Designing a minibinder against a Jannaschia DUF5333 protein

The site on this DUF5333 domain-containing protein from Jannaschia posed a mixed chemical problem. Its helices presented leucines and valines, which are favorably hidden from water, beside arginines and acidic residues, which are costly to bury without a polar partner. A 68-residue minibinder had to accommodate both kinds of surface.

Target sequence: MTNRLSLATAAAFALAMTLGQAAAADRYDALRADPQISNGVLVAAIGDLIRDNCPAIGERRARSLLMLNSLVSRARTLGYSVGEIRAYVDDDAEKDRVKAEARRWLSQQGASAGDPASICRLAQREIAAGSTIGRLMYEK

Starting binder sequence: QEEEEEEIDIDPEELAPFAMLFFPHLGAGDDDDDDDEEDIEDLDDENAAKVKRTMRLTREAMEEAAAA

Predicted starting complex, target first:
């Protein structure tokens, strides 16, 4: 008759540990899995790497801000508060993962931070193609 | 769903800290005039004002962080 009391007691103690430990999703899985948010974060990281290595490339700041607004707005429709979204994007491990992904993307395009000219050529190709990344930048 | 429907619906005071984190170059340059001006002119007056205000708040936040 009292099985639920045992489960409730274990659940109360495990609540802090199991939800934090278990397999599953952490609280930000929906943000990480969302294609609009994950692509937008990657695009931002790629643009940042390009501008760090290619001074001839400027940022279209109004367009970048509009994209950022749409990402925050999207995260809110997924049920996250502004504070939760900020905690997610400010996390050092998440920033490191996204930057590593951005470096892998550059490498797949034939560019690397060890070869700044390759990064400038990539940026010029993206601008000319009108890609998502290219539309956020311009040649100075 | 197209780009013209993208408007500033997040308050500039809430959006600026994200801009500081996501686009560290956003508030730094003052050599941005022509390209930002064209893009801003495509927006209605209200959204243009919000964009400009968010950029100002982002620059101010970055300057405070650098001074600390």
């Amino acid at each position: 008759m009292t099985n639920r009391l045992s489960l409730a007691t274990a659940a109360a103690f495990a609540l802090a540990m199991t939800l934090g430990q278990a397999a599953a999703a952490d609280r930000y899985d929906a943000l990480r899995a969302d294609p609009q948010i994950s692509n937008g974060v990657l695009v931002a990281a790629i643009g940042d790497l390009i501008r760090d290595n290619c001074p001839a490339i400027g940022e279209r700041r109004a367009r970048s801000l509009l994209m950022l607004n749409s990402l925050v707005s999207r995260a809110r429709t997924l049920g996250y508060s502004v504070g939760e979204i900020r905690a997610y994007v400010d996390d050092d491990a998440e920033k490191d993962r996204v930057k590593a992904e951005a470096r892998r993307w550059l490498s797949q395009q034939g560019a690397s931070a060890g070869d700044p000219a390759s990064i400038c050529r990539l940026a010029q190709r993206e601008i000319a193609a009108g890609s998502t990344i290219g539309r956020l930048m311009y040649e100075k | 769903q197209e780009e013209e429907e993208e408007e500033i619906d997040i308050d500039p005071e809430e959006l600026a800290p994200f801009a500081m984190l996501f686009f560290p170059h956003l508030g730094a340059g003052d050599d941005d005039d022509d390209d930002d001006e064209e893009d801003i002119e495509d927006l209605d007056d209200e959204n243009a004002a919000k964009v400009k205000r968010t950029m100002r708040l982002t620059r101010e936040a970055m300057e405070e962080a650098a001074a600390a």

Every structure and every effect on binding described here was computed, and none was measured. Each trial made substitutions in the best design so far and was compared with it. Substitutions always refer to the binder, and target residues are identified as such.

Trial 1. With E6L and I10G, computed binding went down, and neither substitution was kept. Loop residue I10 had rested against the target's N69, V72 and S73. Glycine preserved the backbone hydrogen bond to target N69 but had no side chain to cover that patch. L6 made firmer contact with target L66, apparently too little to compensate for the lost packing and a more flexible loop.

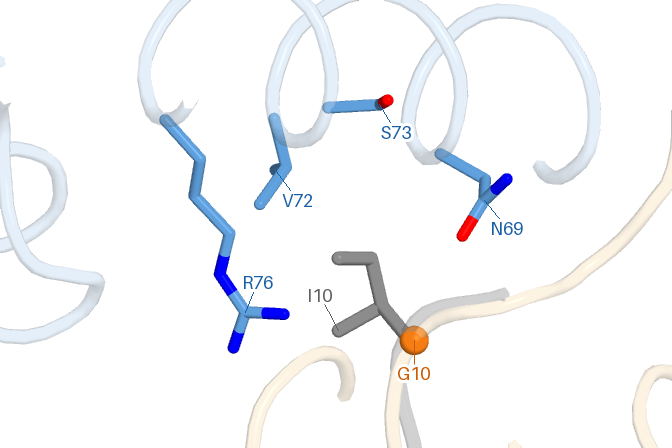
I10G is shown with the old side chain in gray, the new residue in orange and target N69, V72, S73 and R76 in blue. These views use one predicted model apiece and draw its polar contacts as dashes; a bond that most other predictions lack is treated as absent in the text.

Trial 2. E6R, E7D and E14K left computed binding about the same and were not carried forward. Position 6 still only grazed target L66, and D7 kept the hydrogen bond to target N69, which came from the backbone. K14 largely withdrew from target V82. These positions seemed tolerant, even of charge reversal at 6 and 14.

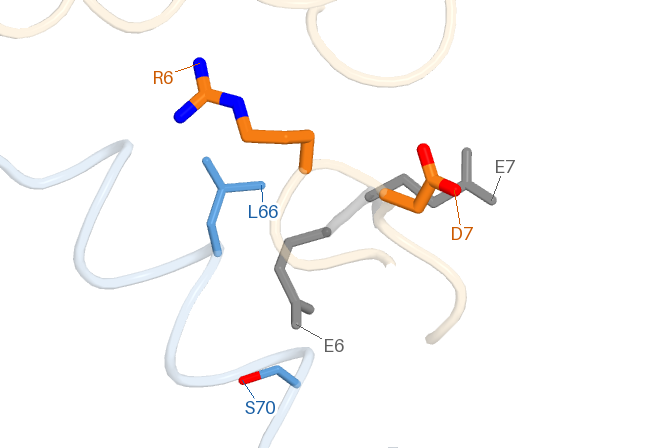
E7D and E6R are shown beside target L66 and S70.

Trial 3. F18R and L26F were predicted to destabilize the complex, so the starting design remained. In the binder's first helix, F18 had lain among target L68, V72, V82, I85, R86 and V89. Arginine retained only target L68 and R86 and brought its positive charge close to the latter, a plausible penalty. F26 still touched target R61 and L65 but lacked the leucine's backbone hydrogen bonds, so either substitution could have contributed.

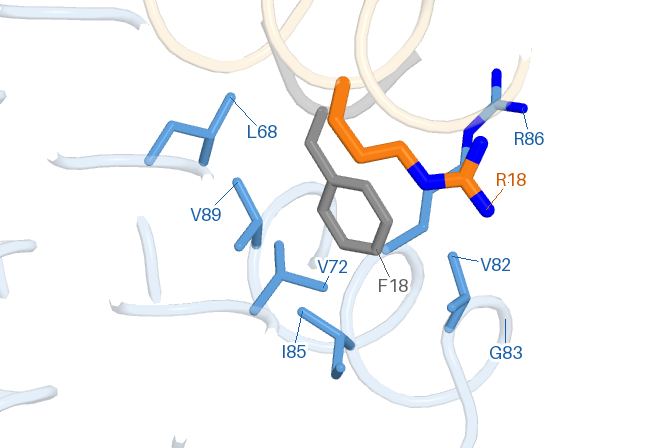
F18R is shown among target L68, V72, V82, I85, R86 and V89.

Trial 4. The variant with L15F and F22L was expected to be a much weaker binder and was discarded. F22 had reached target V41, L68 and V89, whereas the smaller leucine reached only V89. F15 added contacts with target L65 and V72, but the binder's D9 lost its side-chain hydrogen bonds to target N69 and S73. One hydrophobic space may have been underfilled while the other was crowded.

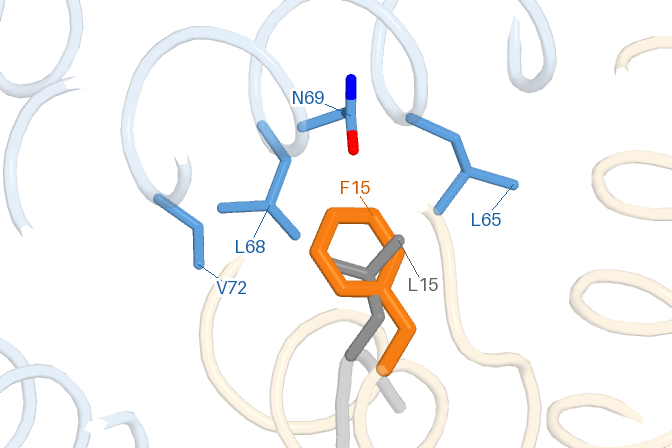
L15F is shown with target L65, L68, N69 and V72.

Trial 5. F18Q, L21Y and D31W sent computed binding sharply down, and none was retained. Of the broad patch under F18, polar glutamine touched only target V72 and V82. Y21 extended from target D90 to R86 and V89, while W31 exchanged a salt bridge with target K140 for packing against R61 and L65. The added aromatic surface apparently could not offset the losses.

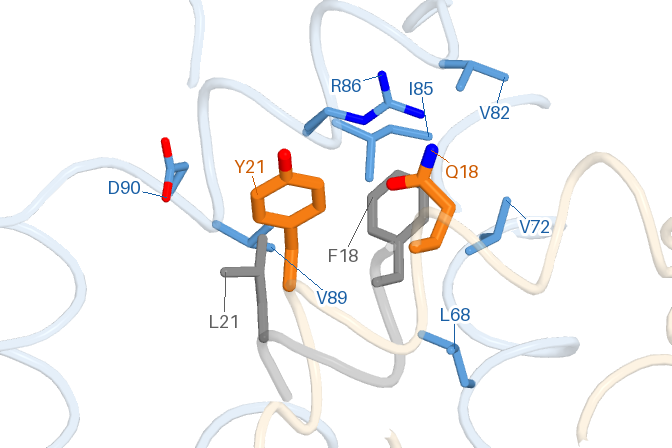
F18Q and L21Y are shown near target L68, V72, V82, R86, V89 and D90.

Trial 6. L26F and M55I were predicted to stabilize the complex, and both entered the best design so far. Loop residue L26 had packed against target R61 and L65. The broader ring also covered target E59 and S64, which may have outweighed the backbone hydrogen bonds missing from this model. In the third helix, I55 kept the methionine's contacts with target R61 and L65 but not A62. L26F had also appeared in trial 3, a reminder that an outcome belongs to the whole combination.

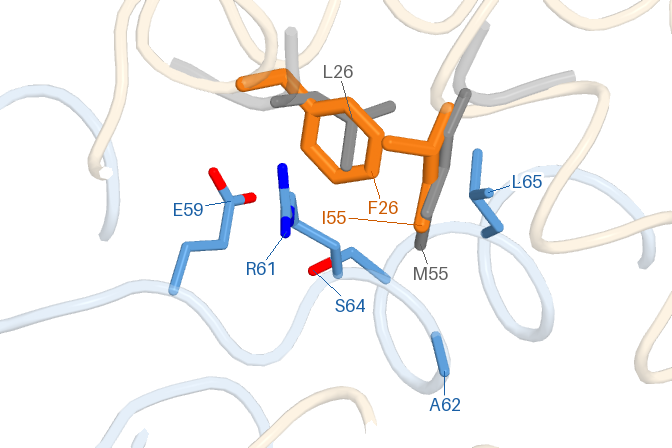
L26F and M55I are shown against target E59, R61, A62, S64 and L65.

Trial 7. After E14M and L15S, computed binding fell steeply, and the pair was dropped. L15 had nestled against target L68 and N69, which the small, polar serine scarcely reached. The binder's D9 again lost hydrogen bonds, and I10 left target V72. Since M14 improved its contact with target V82, the likelier cause was the loss of a leucine that helped seat the neighboring loop.

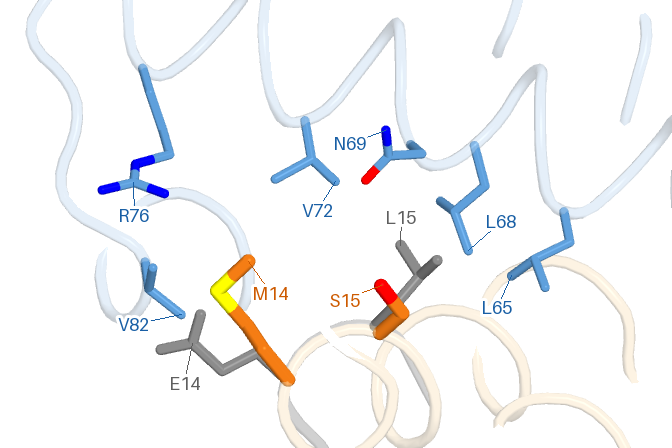
L15S and E14M are shown with target L65, L68, N69, V72, R76 and V82.

Trial 8. F18Y and D39P gave what was expected to be a weaker binder, and neither was adopted. Tyrosine donated or accepted a hydrogen bond at the backbone of target V82 but lost the packing against V82 and V89. Proline removed the salt bridges from D39 to target R60 and R63. It may also have distorted the binder's second helix, where D35 and D36 lost contacts.

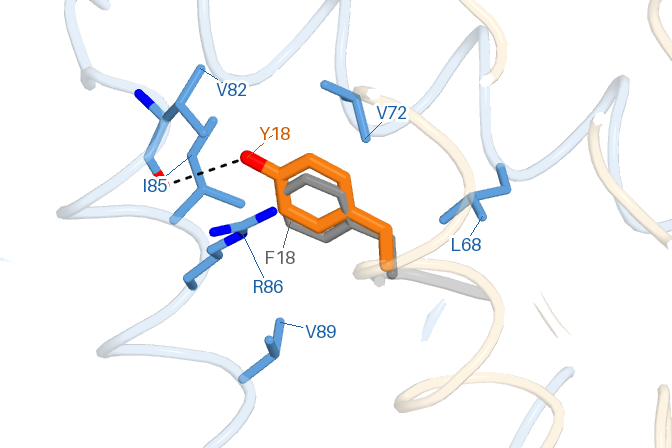
F18Y is shown amid target L68, V72, V82, I85, R86 and V89.

Trial 9. With Q1N and D35R, computed binding went up, and both were carried forward. Position 1 had no lasting target contact before or after. R35 kept the aspartate's contact with target Y138 and added packing against R60, while the binder's D31 gained a backbone hydrogen bond to target Y138. However, R35 and target R60 shared a positive charge, and D39 lost its salt bridge to target R63, so the contacts did not clearly explain the gain.

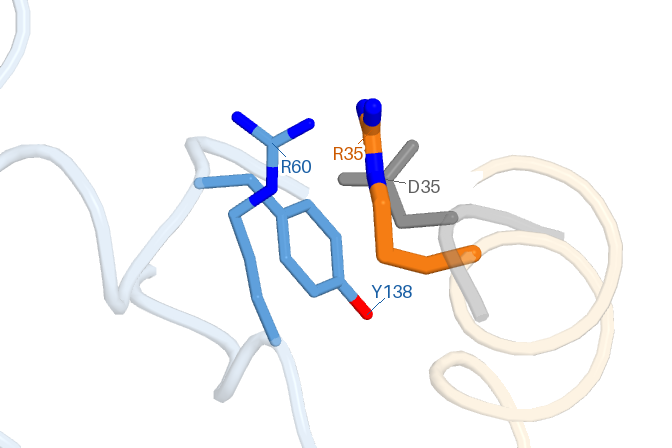
D35R is shown next to target R60 and Y138.

Trial 10. L21P, F26M and V51I were predicted to destabilize the complex greatly and were set aside. P21 nearly lost the leucine's contact with target D90, and proline, lacking a backbone amide hydrogen, may have disturbed the first helix. M26 stayed on target R61 and L65 but gave up the ring's packing against E59 and S64. I51 spread from target A62 to L65 and L66 without rescuing the combination.

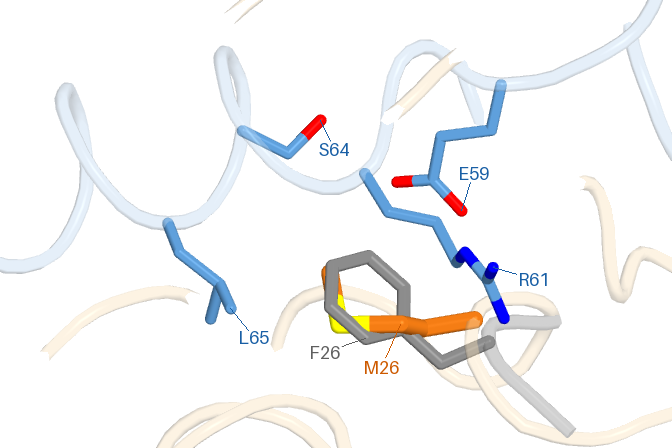
F26M is shown beside target E59, R61, S64 and L65.

Trial 11. The design carrying F18I, P24E and D30E was expected to be a stronger binder and became the best design so far. D30 had made no stable contact, but the longer glutamate lay against target G58 and K140 and hydrogen-bonded to Y138 and the backbone of E59. E24 added a backbone hydrogen bond to target D48, as proline's nitrogen could not, although its charge sat near target D48 and D52. I18 covered less than phenylalanine but remained hydrophobic against target L68, V72 and R86. The new hydrogen bonds plausibly drove the gain, though no substitution was tested alone.

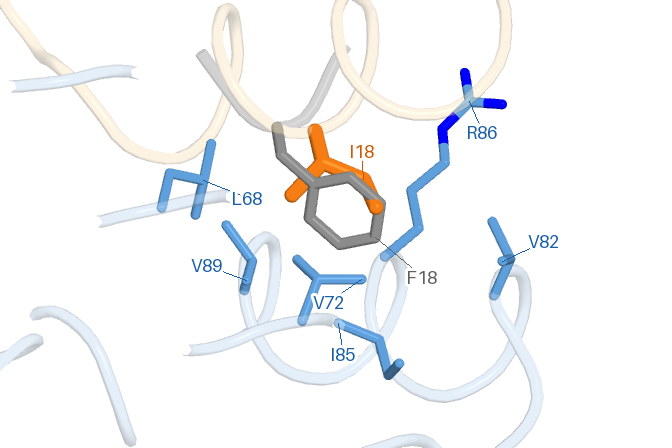
F18I is shown with target L68, V72, V82, I85, R86 and V89.

Trial 12. I8L, E24H and T54Y lowered computed binding markedly and were not kept. Locally they looked harmless: L8 still touched target L66 and N69, H24 replaced charge repulsion with a hydrogen bond to target D48, and Y54 kept target L65 while bonding to N69. Elsewhere, backbone hydrogen bonds vanished between D9 and target N69, and between the binder's F26 and G27 and target E59. The bulky tyrosine may have competed with the D9 loop for its partner.

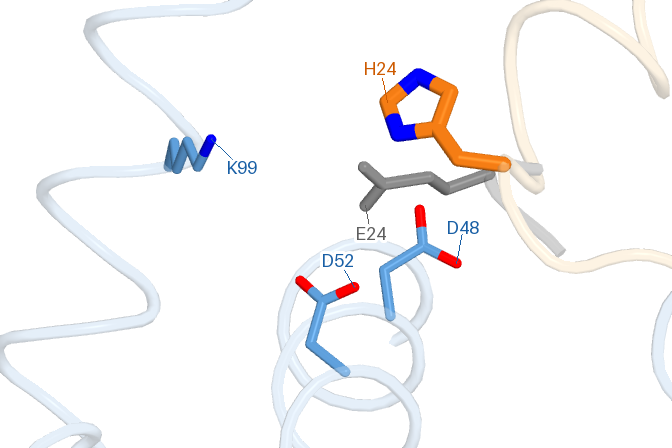
E24H is shown near target D48, D52 and K99.

Trial 13. E5V, I8M and E30A were predicted to destabilize the complex, leaving the best design so far unchanged. Position 5 remained without a steady partner, and M8 touched target L66 and N69 just as isoleucine had. A30 lost the glutamate's packing and its hydrogen bonds to target E59 and Y138, which supported, without proving, a useful role for E30.

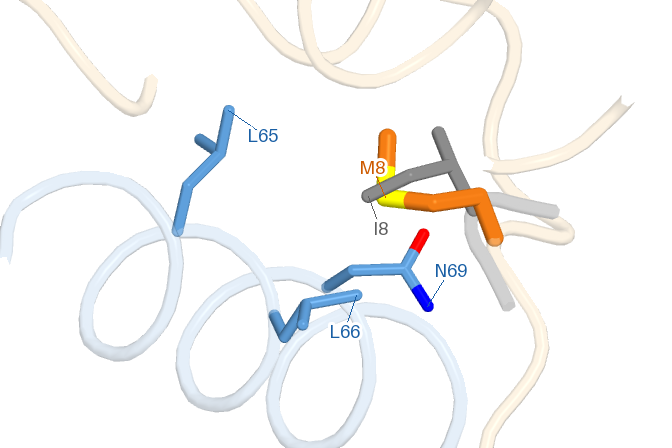
I8M is shown alongside target L65, L66 and N69.

Trial 14. E5K, E7G and L15F were expected to make a far weaker binder and were discarded. K5 found no stable contact, and G7 preserved the backbone hydrogen bond to target N69. F15 added target L65 to the leucine's contacts, but the binder's I10 lost its packing against target N69 and S73. As in trial 4, a ring at position 15 coincided with a loosened loop, suggesting excess bulk.

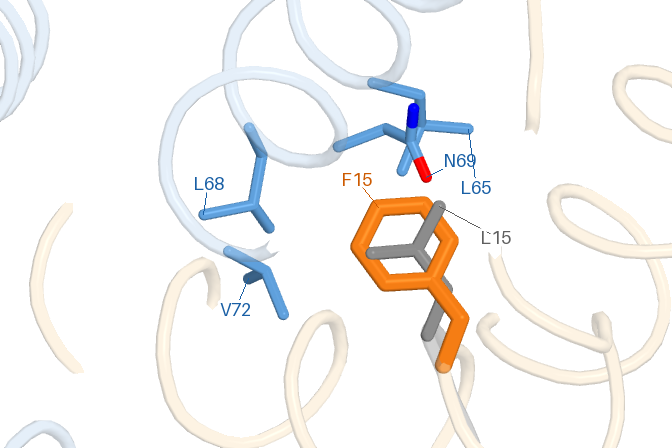
L15F is shown against target L65, L68, N69 and V72.

Trial 15. With D32G and E60Q, computed binding decreased, and neither was retained. Position 60 had no persistent target contact in either form. Glycine removed the hydrogen bond from D32 to target Y138, and E30 lost its bond to the same tyrosine. The binder's F26 and G27 also lost their backbone bonds to target E59, perhaps because the loop had become more flexible.

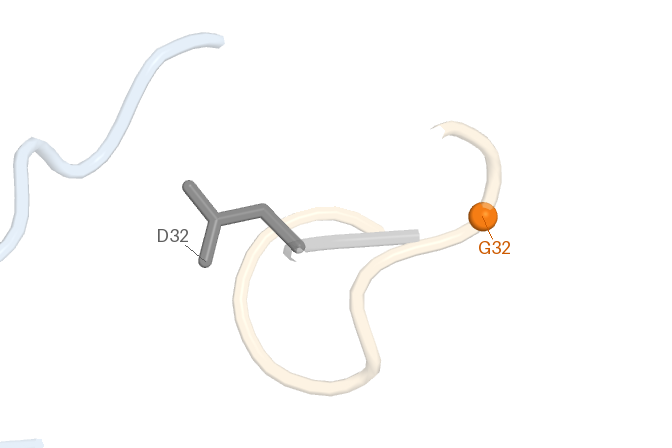
D32G is shown with the old binder laid onto the new pose, with no target residue close enough to draw.

Trial 16. E14K, F22A and F23A were predicted to destabilize the complex severely and were rejected. F22 had covered target V41, A44, L68 and V89, and F23 had lain against target S64 and L68. The variant could not be placed reliably on the target, so its contacts were unknown. Because E14K had been tolerated in trial 2, removal of the adjacent rings was the likelier cause.

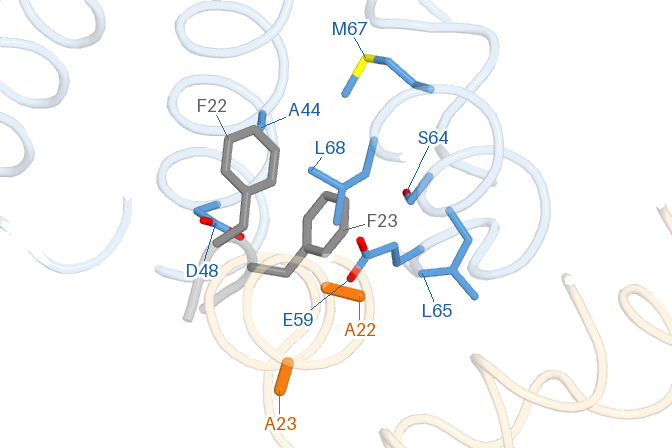
F22A and F23A are shown with the variant laid onto the earlier design's pose, near target A44, S64, M67 and L68.

Trial 17. D9H, E14D and F22D brought computed binding far down and were not adopted. D14 still touched target V82, but H9 lost the hydrogen bonds to target N69 and S73. D22 left the hydrophobic patch and merely brushed target D48 and K95, consistent with the cost of burying a charge. The binder shifted on the target, and its E7 and I8 lost their contacts too.

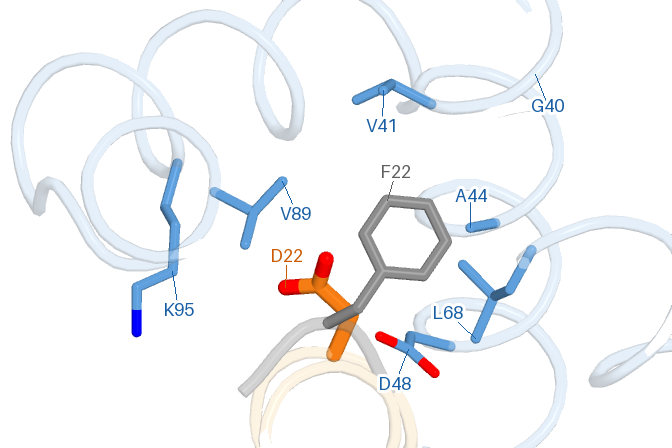
F22D is shown among target V41, A44, D48, L68, V89 and K95.

The best design overall came from trial 11. It carried Q1N, F18I, P24E, L26F, D30E, D35R and M55I, and was expected to be a much stronger binder than the starting design, with a confidently predicted interface.

Final binder sequence: NEEEEEEIDIDPEELAPIAMLFFEHFGAGEDDDDRDEEDIEDLDDENAAKVKRTIRLTREAMEEAAAA

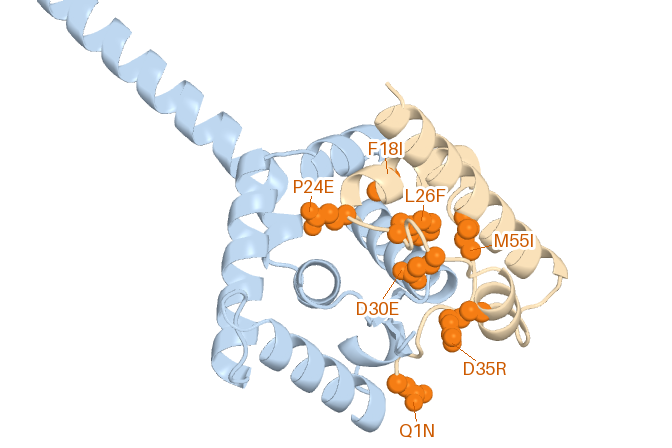
The whole final complex is shown with the target in pale blue, the binder in pale orange and the side chains that differ from the start as orange spheres.

The predictions favored a binder that covered the target's hydrophobic surface around V41, L65, L68, V72 and V89 with side chains of fitting size. That meant phenylalanines at binder positions 22 and 23, leucine at 15, and a nonpolar residue such as isoleucine or phenylalanine at 18. F26 and I55 together suited the surface formed by target R61 and L65.

Around this core, the predictions favored well-seated loops. Binder residues 7 to 10 held target N69 through backbone hydrogen bonds, supported by the side chains of D9 and I10. The backbone of binder residues 26 and 27 engaged target E59, acidic E30 and D32 bonded to target Y138, and D33, D36 and D39 paired with the target's cluster of R60, R61 and R63. Charge alone was an imperfect guide, since the binder's E24 and R35 were both accommodated near like charges.

Because substitutions always came in groups, each single-position preference remained an inference. Within that limit, the predictions disfavored smaller or charged replacements for F22, removal of both rings at 22 and 23, phenylalanine or serine at 15, polar groups at 18, proline at helical positions 21 and 39, and trimming the side chains at 10, 30 or 32. They also disfavored larger side chains whose new contacts came at the expense of the loops' existing hold on the target.